A Nanobody Against a PIN-Family Toxin Component from Poribacteria

The target is a putative toxin-antitoxin system toxin component of the PIN family from Poribacteria bacterium; the sequence may be one domain of it: MPLRTCAMRNRSRIYRATLDTNVFLRSLLSLSGINARAVDLWKDESFILVLSDEIIDEITDVLFRPNLMNLGAYTSSDVQTLIELIYEDAIIVESRNDFQLCRDPNDDKFINCAIVGRVHYLTSGDKDFLEDEALKKALYEYGITVLSASDFVAQIEKSIILENDEK

The binder is a nanobody, numbered sequentially along the chain rather than by an antibody scheme, and its starting sequence is: QVQLVESGGGLVRTGGSLRLSCAASGSIDRLNLMKWYRQAPGLQREWIATIDSAGLIKYASSVEGRFTGSRENEETVYLYLNNLEPEDTAVYYCEVDFPRTITYYWGQGTQVTVSS

Backbone model:
């Protein structure tokens, strides 16, 4: 059994996060990029992924688009493996329209998921989303920090390092 | 299966201080997040602080610098309310959150009333 797996079981710092659809797509398009690293941290149980049925539907719809699959970076088997892992290990919350932080209706599903799922982090690759200071301030009052994929990875890796040093 | 009891509320003058306590009992997973919320009359419940299993604390902007949380162990947390204002008048609730699920339990709440 790998030592990393045993260490992860004893972690005293673990957080919930929602990742946007582009993180999953880009993780399959490039196995060495920051988005693949974010997904690998989830697979290593370094944080708990929270999604909704609407987001899983979007992920599925996007990843099975013929023009993306025809790029040849990933197969239908890769998508099926990812979706099976999501159903096995992610927390899936019901979609609700209880929050009025609307900008783009397609973005509201991630905000609602993050709030209903009581996540600590909401990760987006959308620069317009990341630059919306009013939205980020509103989400912070729910205890939610909005991060880029790179900042999210850095935050989770910092948490692992600090936990190991405090032993 | 999990029970939470808040205590330490009361009536205090503006500028005063209180210490709230929350004690959890029952089947408590050691990996938990303990949170503080408050609810003023006619308003929605407002998140105040989250204290993780290692005692790391994150505060809402409305109370940062005035309120201080601490964690004694897996079952007990405190909230120190300093420089209280009348707008801090609310019922204060403790919550325990189990990270692997969206499973959480609330206490009964403790009333804090800040008079001028």

All structures and binding outcomes described here are computed, and none has been tested by experiment.

The first mutation was L33F, in CDR1 of the nanobody. In the parent sequence, Leu33 lay against His120 of the target. The mutant came out ahead in the prediction, by a plain margin, and became the new parent sequence. Phe33 kept the contact with His120 and also reached the target's Ile14 and Tyr15, while the binder's Arg100 lost its contact with Ile48. The likely reason is that a larger, aromatic side chain offers more surface to this mostly hydrophobic and aromatic patch.

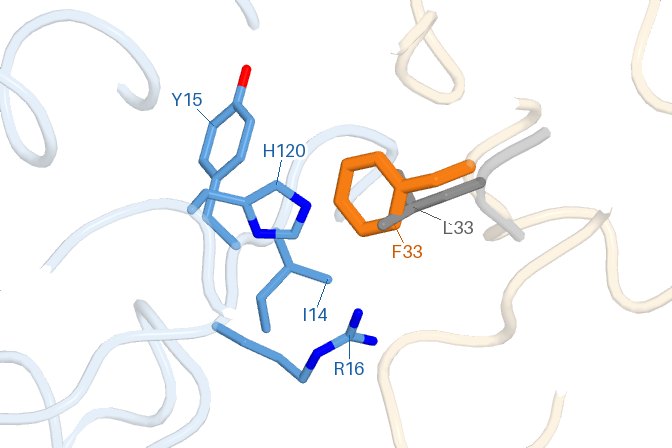
Close-up of L33F, with the old side chain in gray, the new one in orange, and the target's Ile14, Tyr15, Arg16 and His120 in blue. Each close-up shows one of several predicted models, with close polar atoms joined by dashes; only those that persist from model to model count as bonds in the text.

The next mutation was I102L, in CDR3. Ile102 of the binder sat against the target's Ile91 and Gly117. With leucine there, the mutant was expected to be a stronger binder than the parent sequence, and it was carried forward. Leu102 held on to Ile91 and Gly117 and added contacts with Arg16 and Arg118; elsewhere, the binder's Arg100 again met Ile48. Leucine and isoleucine are equally hydrophobic in practice and equal in size, so the gain probably comes from the different branching of the side chain and the fit it allows.

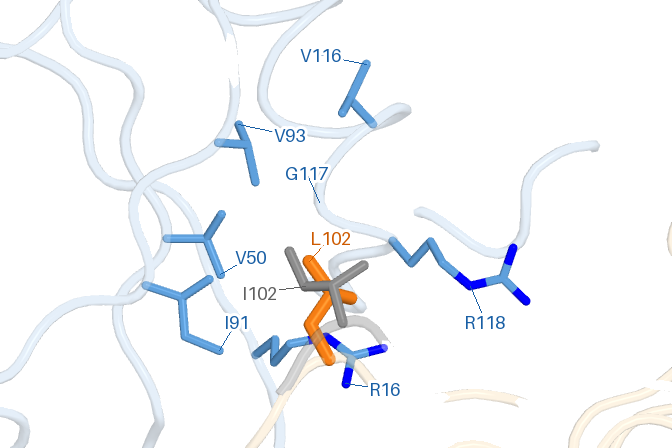
Close-up of I102L beside the target's Arg16, Val50, Ile91, Val93, Val116, Gly117 and Arg118.

Y104G changed a residue near the end of CDR3. Tyr104 of the binder rested against Arg118 of the target. The mutant was predicted to destabilize the complex severely, and the parent sequence stayed in place. The model could not place this mutant reliably on the target, so its contacts cannot be read. Glycine has no side chain to put in place of the tyrosine ring, and losing that surface against Arg118 is a plausible cause.

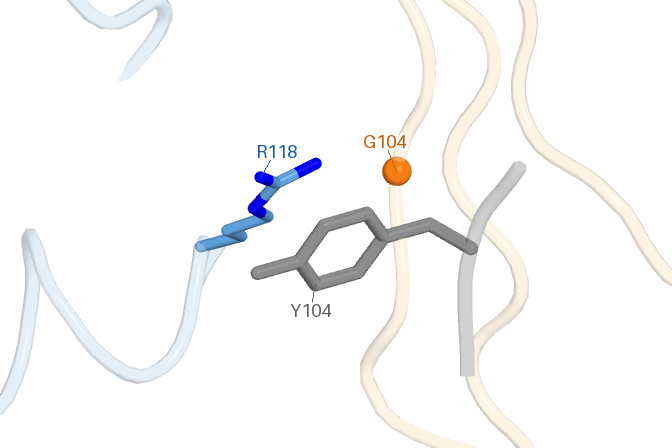
Close-up of Y104G and the target's Arg118.

Two mutations were then made together, L31I/S53N. In CDR1, Leu31 lay against the target's Ser12 and Ile14; in CDR2, Ser53 only grazed Ser12. This mutant underperformed the parent sequence in silico and was set aside. Ile31 had no lasting contact with the target, whereas Asn53 settled against Ser12. The binder's Arg30 also touched Ser12 and its side chain hydrogen-bonded to the backbone of Asn10, and the backbone of Ser61 hydrogen-bonded to Glu141. Against this, Asp52 lost its hydrogen bond to Tyr15, and Lys58 lost its contact with Tyr140 and its bond to the backbone of Gly143. The new polar contacts apparently did not make up for those losses, though the pair does not show which mutation was responsible.

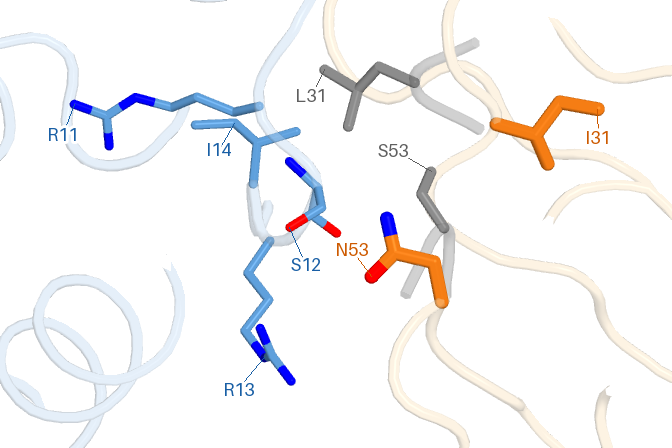
Close-up of L31I/S53N with the target's Arg11, Ser12, Arg13 and Ile14.

P99M was made in CDR3, where the backbone of Pro99 hydrogen-bonded to the target's Arg16. The mutant was expected to be a much weaker binder, so the parent sequence was kept. The backbone bond survived, and the methionine side chain even touched Tyr15, Arg16 and His120. Its neighbors paid for it: Arg100 of the binder came away from Ile48, and Leu102 from Arg16. Replacing rigid proline with a long, flexible side chain may have disturbed the arrangement of the loop.

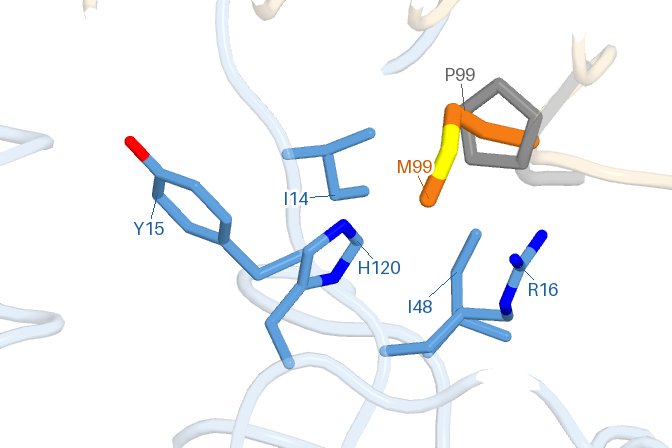
Close-up of P99M among the target's Ile14, Tyr15, Arg16, Ile48 and His120.

R100F altered the neighboring CDR3 position. Arg100 of the binder lay along Ile48 of the target. The mutation was predicted to reduce affinity, and the parent sequence was retained. Phe100 was placed against Tyr140 instead, but the whole nanobody sat differently on the target, so the old and new contacts are not directly comparable. The ring did find an aromatic partner; the contacts alone do not explain why the prediction fell.

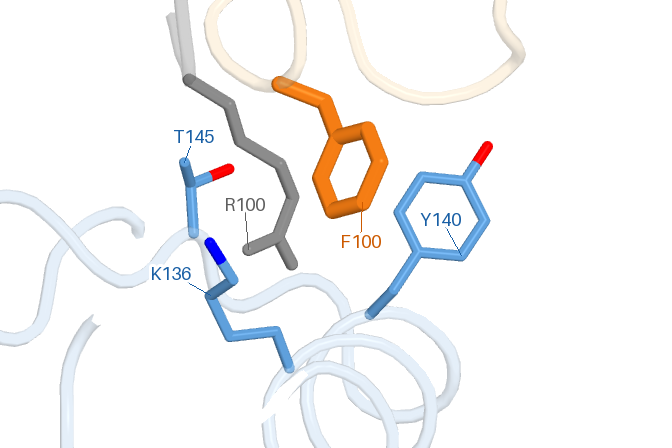
Close-up of R100F near the target's Lys136, Tyr140 and Thr145, with the earlier binder laid onto the new pose.

D97L, also in CDR3, replaced an acidic residue. Asp97 of the binder formed a salt bridge with Arg16 of the target. The mutant came out far behind in the prediction, and the parent sequence remained unchanged. No trustworthy placement emerged for Leu97. The simplest inference is electrostatic: leucine carries no charge and cannot pair with the arginine.

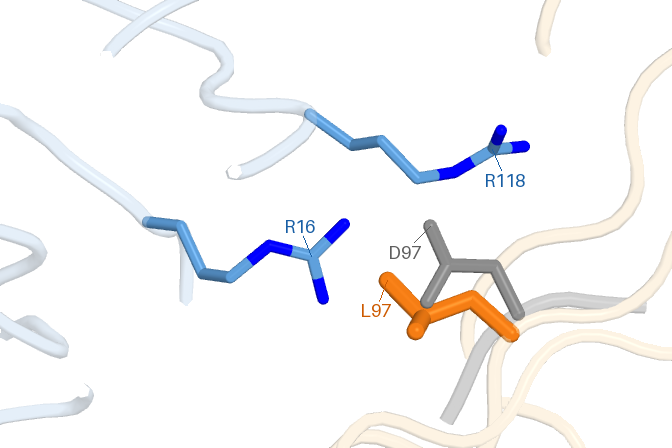
Close-up of D97L with the target's Arg16 and Arg118, the mutant laid onto the parent's pose.

The double mutant S53N/G55E changed two CDR2 positions. Ser53 of the binder made only slight contact with the target's Ser12, and Gly55 had no lasting contact at all. Together, the mutations were expected to reduce affinity, and neither was kept. Asn53 still only brushed Ser12, and Glu55 still met nothing consistently. The contacts therefore do not account for the result, and the effects of the two mutations cannot be separated here.

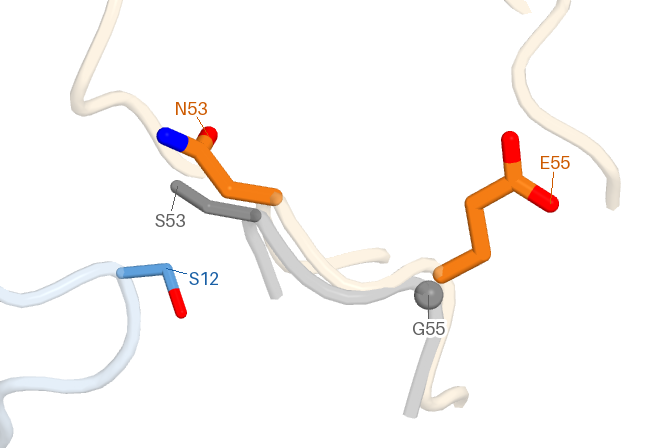
Close-up of S53N/G55E and the target's Ser12.

Another double mutant, D29S/S53N, paired a CDR1 change with one in CDR2. Asp29 of the binder had no lasting contact with the target, and Ser53 touched Ser12 lightly. The mutant outperformed the parent sequence in silico by a plain margin, and both mutations were carried forward. Ser29 remained without a partner, while the faint contact of Asn53 moved to Ile14. So small a change does not explain the gain, and the pair leaves open how much each mutation contributed.

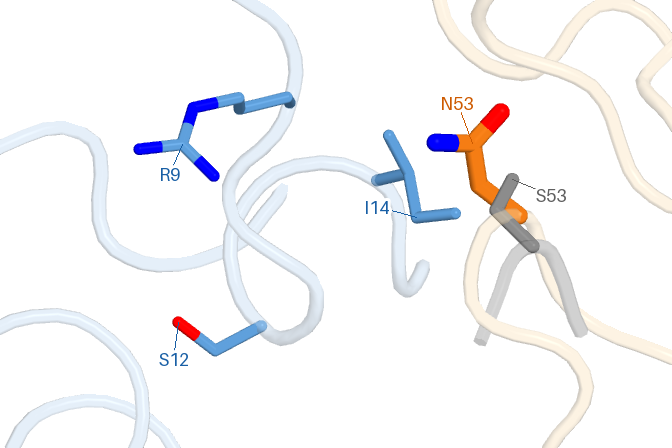
Close-up of S53N, from the D29S/S53N mutant, near the target's Arg9, Ser12 and Ile14.

N32A was made in CDR1, where Asn32 of the binder lightly touched Ile14. This mutant was predicted to destabilize the complex, and the parent sequence was kept. Ala32 had no lasting contact, and the nanobody shifted on the target. Leu31 and Phe33 lost Ile14, and Asp52 came away from the face of Tyr15. In exchange, Asn53 met Ser12, while Arg100 touched Ile14 and its side chain hydrogen-bonded to the backbone of Arg9. The smaller, nonpolar alanine may have failed to hold the loop in position.

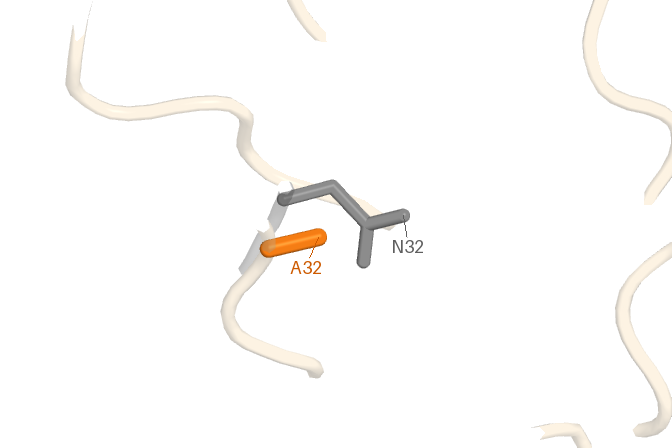
Close-up of N32A, with no target residue close enough to be drawn.

L31I was now made by itself, on a parent sequence that already had Asn53. Leu31 of the binder lay against the target's Ile14. The mutant came out behind in the prediction and was not adopted. Ile31 sat against Ser12 rather than Ile14. Asn53 also met Ser12, and the backbone of Ser61 hydrogen-bonded to Glu141, but Asp52 lost its packing against Tyr15 and Ala54 its contact with Arg11. Exchanging a hydrophobic partner for a small polar one plausibly contributed. Here the loss belongs to L31I alone, which agrees with the earlier pair containing it.

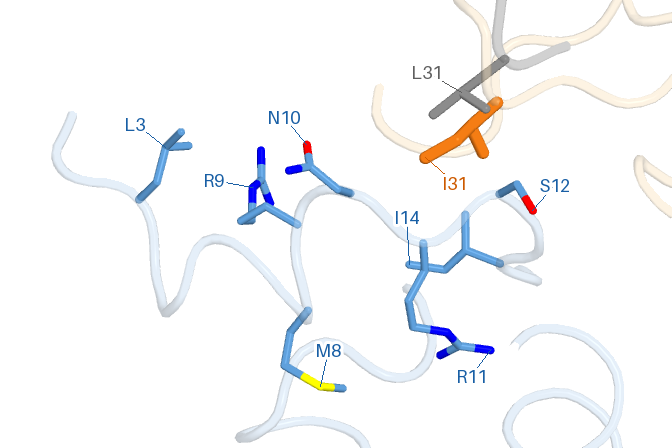
Close-up of L31I with the target's Leu3, Met8, Arg9, Asn10, Arg11, Ser12 and Ile14.

I57T replaced a hydrophobic CDR2 residue with a smaller, polar one. Ile57 of the binder had no lasting contact with the target. The predicted affinity was essentially unchanged, so the parent sequence stood. Thr57 made no lasting contact either, and a side chain that does not meet the target would be expected to have little direct influence on binding.

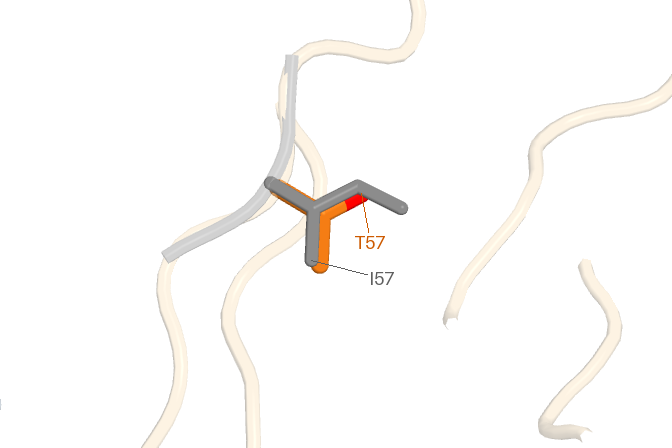
Close-up of I57T, with no target residue near enough to be shown.

S29L/N53S changed CDR1 and CDR2 together. In the parent sequence, Ser29 had no steady partner and Asn53 only skimmed the target's Ile14. The mutant was expected to be a far weaker binder and was dropped. Leu29 still met nothing, while Ser53 lay against Ser12 and its side chain hydrogen-bonded to that residue's backbone. Leu31 and Phe33, however, lost Ile14, and Asp52 lost its packing against Tyr15. The new hydrogen bond probably could not offset the weakened hydrophobic contacts, and the blame cannot be divided between the two mutations.

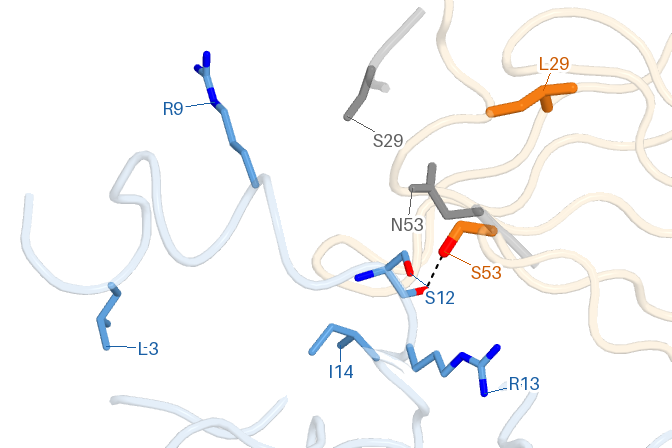
Close-up of S29L/N53S with the target's Leu3, Arg9, Ser12, Arg13 and Ile14.

R30A removed a long, charged side chain from CDR1. Arg30 of the binder touched the target's Thr5 only lightly. Even so, the mutation was predicted to reduce affinity sharply, and the arginine was kept. Ala30 had no lasting contact; elsewhere, Ala54 lost Arg11 and Pro99 lost Ile14. Alanine is too short to replace arginine's reach, but these modest changes explain the size of the drop only in part.

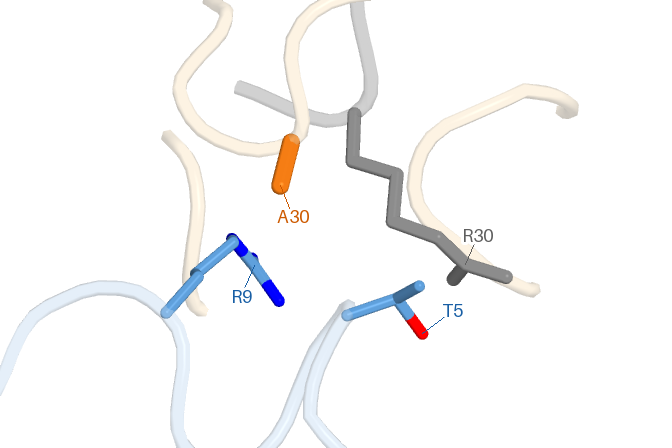
Close-up of R30A with the target's Thr5 and Arg9.

G55E was made by itself in CDR2, where Gly55 of the binder had no lasting contact with the target. The mutant fell far behind the parent sequence in the prediction and was rejected. Glu55 found no steady partner. Leu31 gained contact with Ser12, and Ala54 moved from Arg11 to Arg13. These contacts do not explain so large a loss; one possibility is that glycine gives the loop a freedom that glutamate restricts.

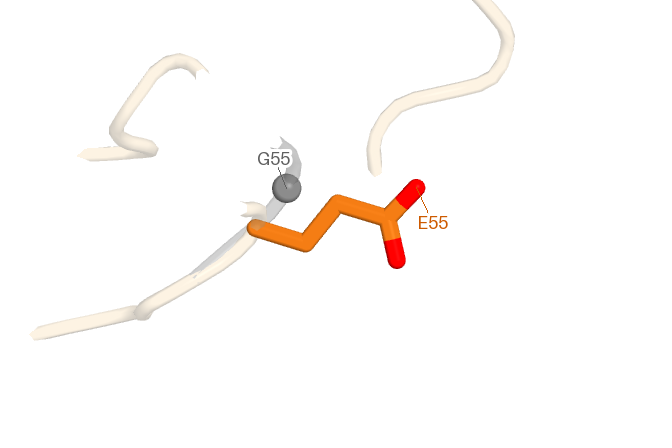
Close-up of G55E, with no target residue close enough to be drawn.

The overall best design was therefore the parent sequence carrying L33F, I102L, D29S and S53N, predicted to bind far more strongly than the starting nanobody: QVQLVESGGGLVRTGGSLRLSCAASGSISRLNFMKWYRQAPGLQREWIATIDNAGLIKYASSVEGRFTGSRENEETVYLYLNNLEPEDTAVYYCEVDFPRTLTYYWGQGTQVTVSS

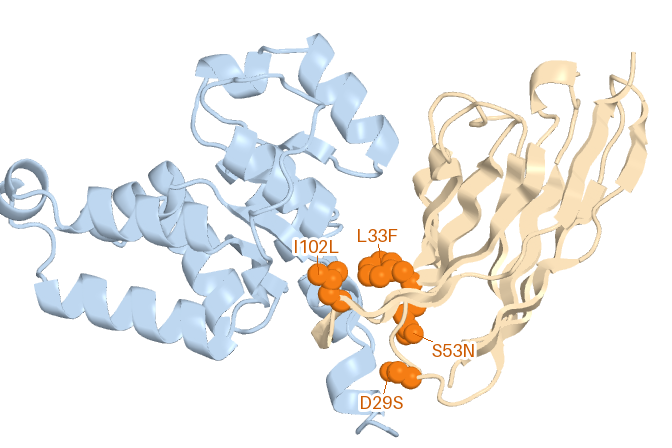
The whole final complex, with the target in pale blue, the binder in pale orange, and the side chains that differ from the start as orange spheres.

The predictions favor a binder that combines a well-fitted hydrophobic surface with acidic groups facing the target's arginines. In CDR1, position 33 favors a large aromatic side chain against Ile14, Tyr15 and His120, and position 31 favors leucine over isoleucine. Asn32 and Arg30 are better kept than cut back to alanine, although their own contacts are slight.

In CDR3, position 102 favors leucine over isoleucine beside Ile91, Gly117 and the arginines. Asp97 should stay acidic to pair with Arg16. Glu95 forms a similar salt bridge with Arg118, but no mutation tested it. Tyr104 should keep its ring rather than become glycine, Pro99 is preferred to methionine, and Arg100 to phenylalanine.

In CDR2, glutamate at position 55 is best avoided, while position 57 tolerates threonine. Serine at 29 with asparagine at 53 was favored over the combinations tried against it, but their separate contributions remain unresolved. Asp52 and Lys58 supply polar contacts with Tyr15, Gly143 and Thr145 that seem worth preserving, though neither was mutated.

Gaining a contact is not enough. Several mutants found new partners and still fell behind, often as neighboring residues lost theirs, so a mutation here should be judged by what it does to the whole interface.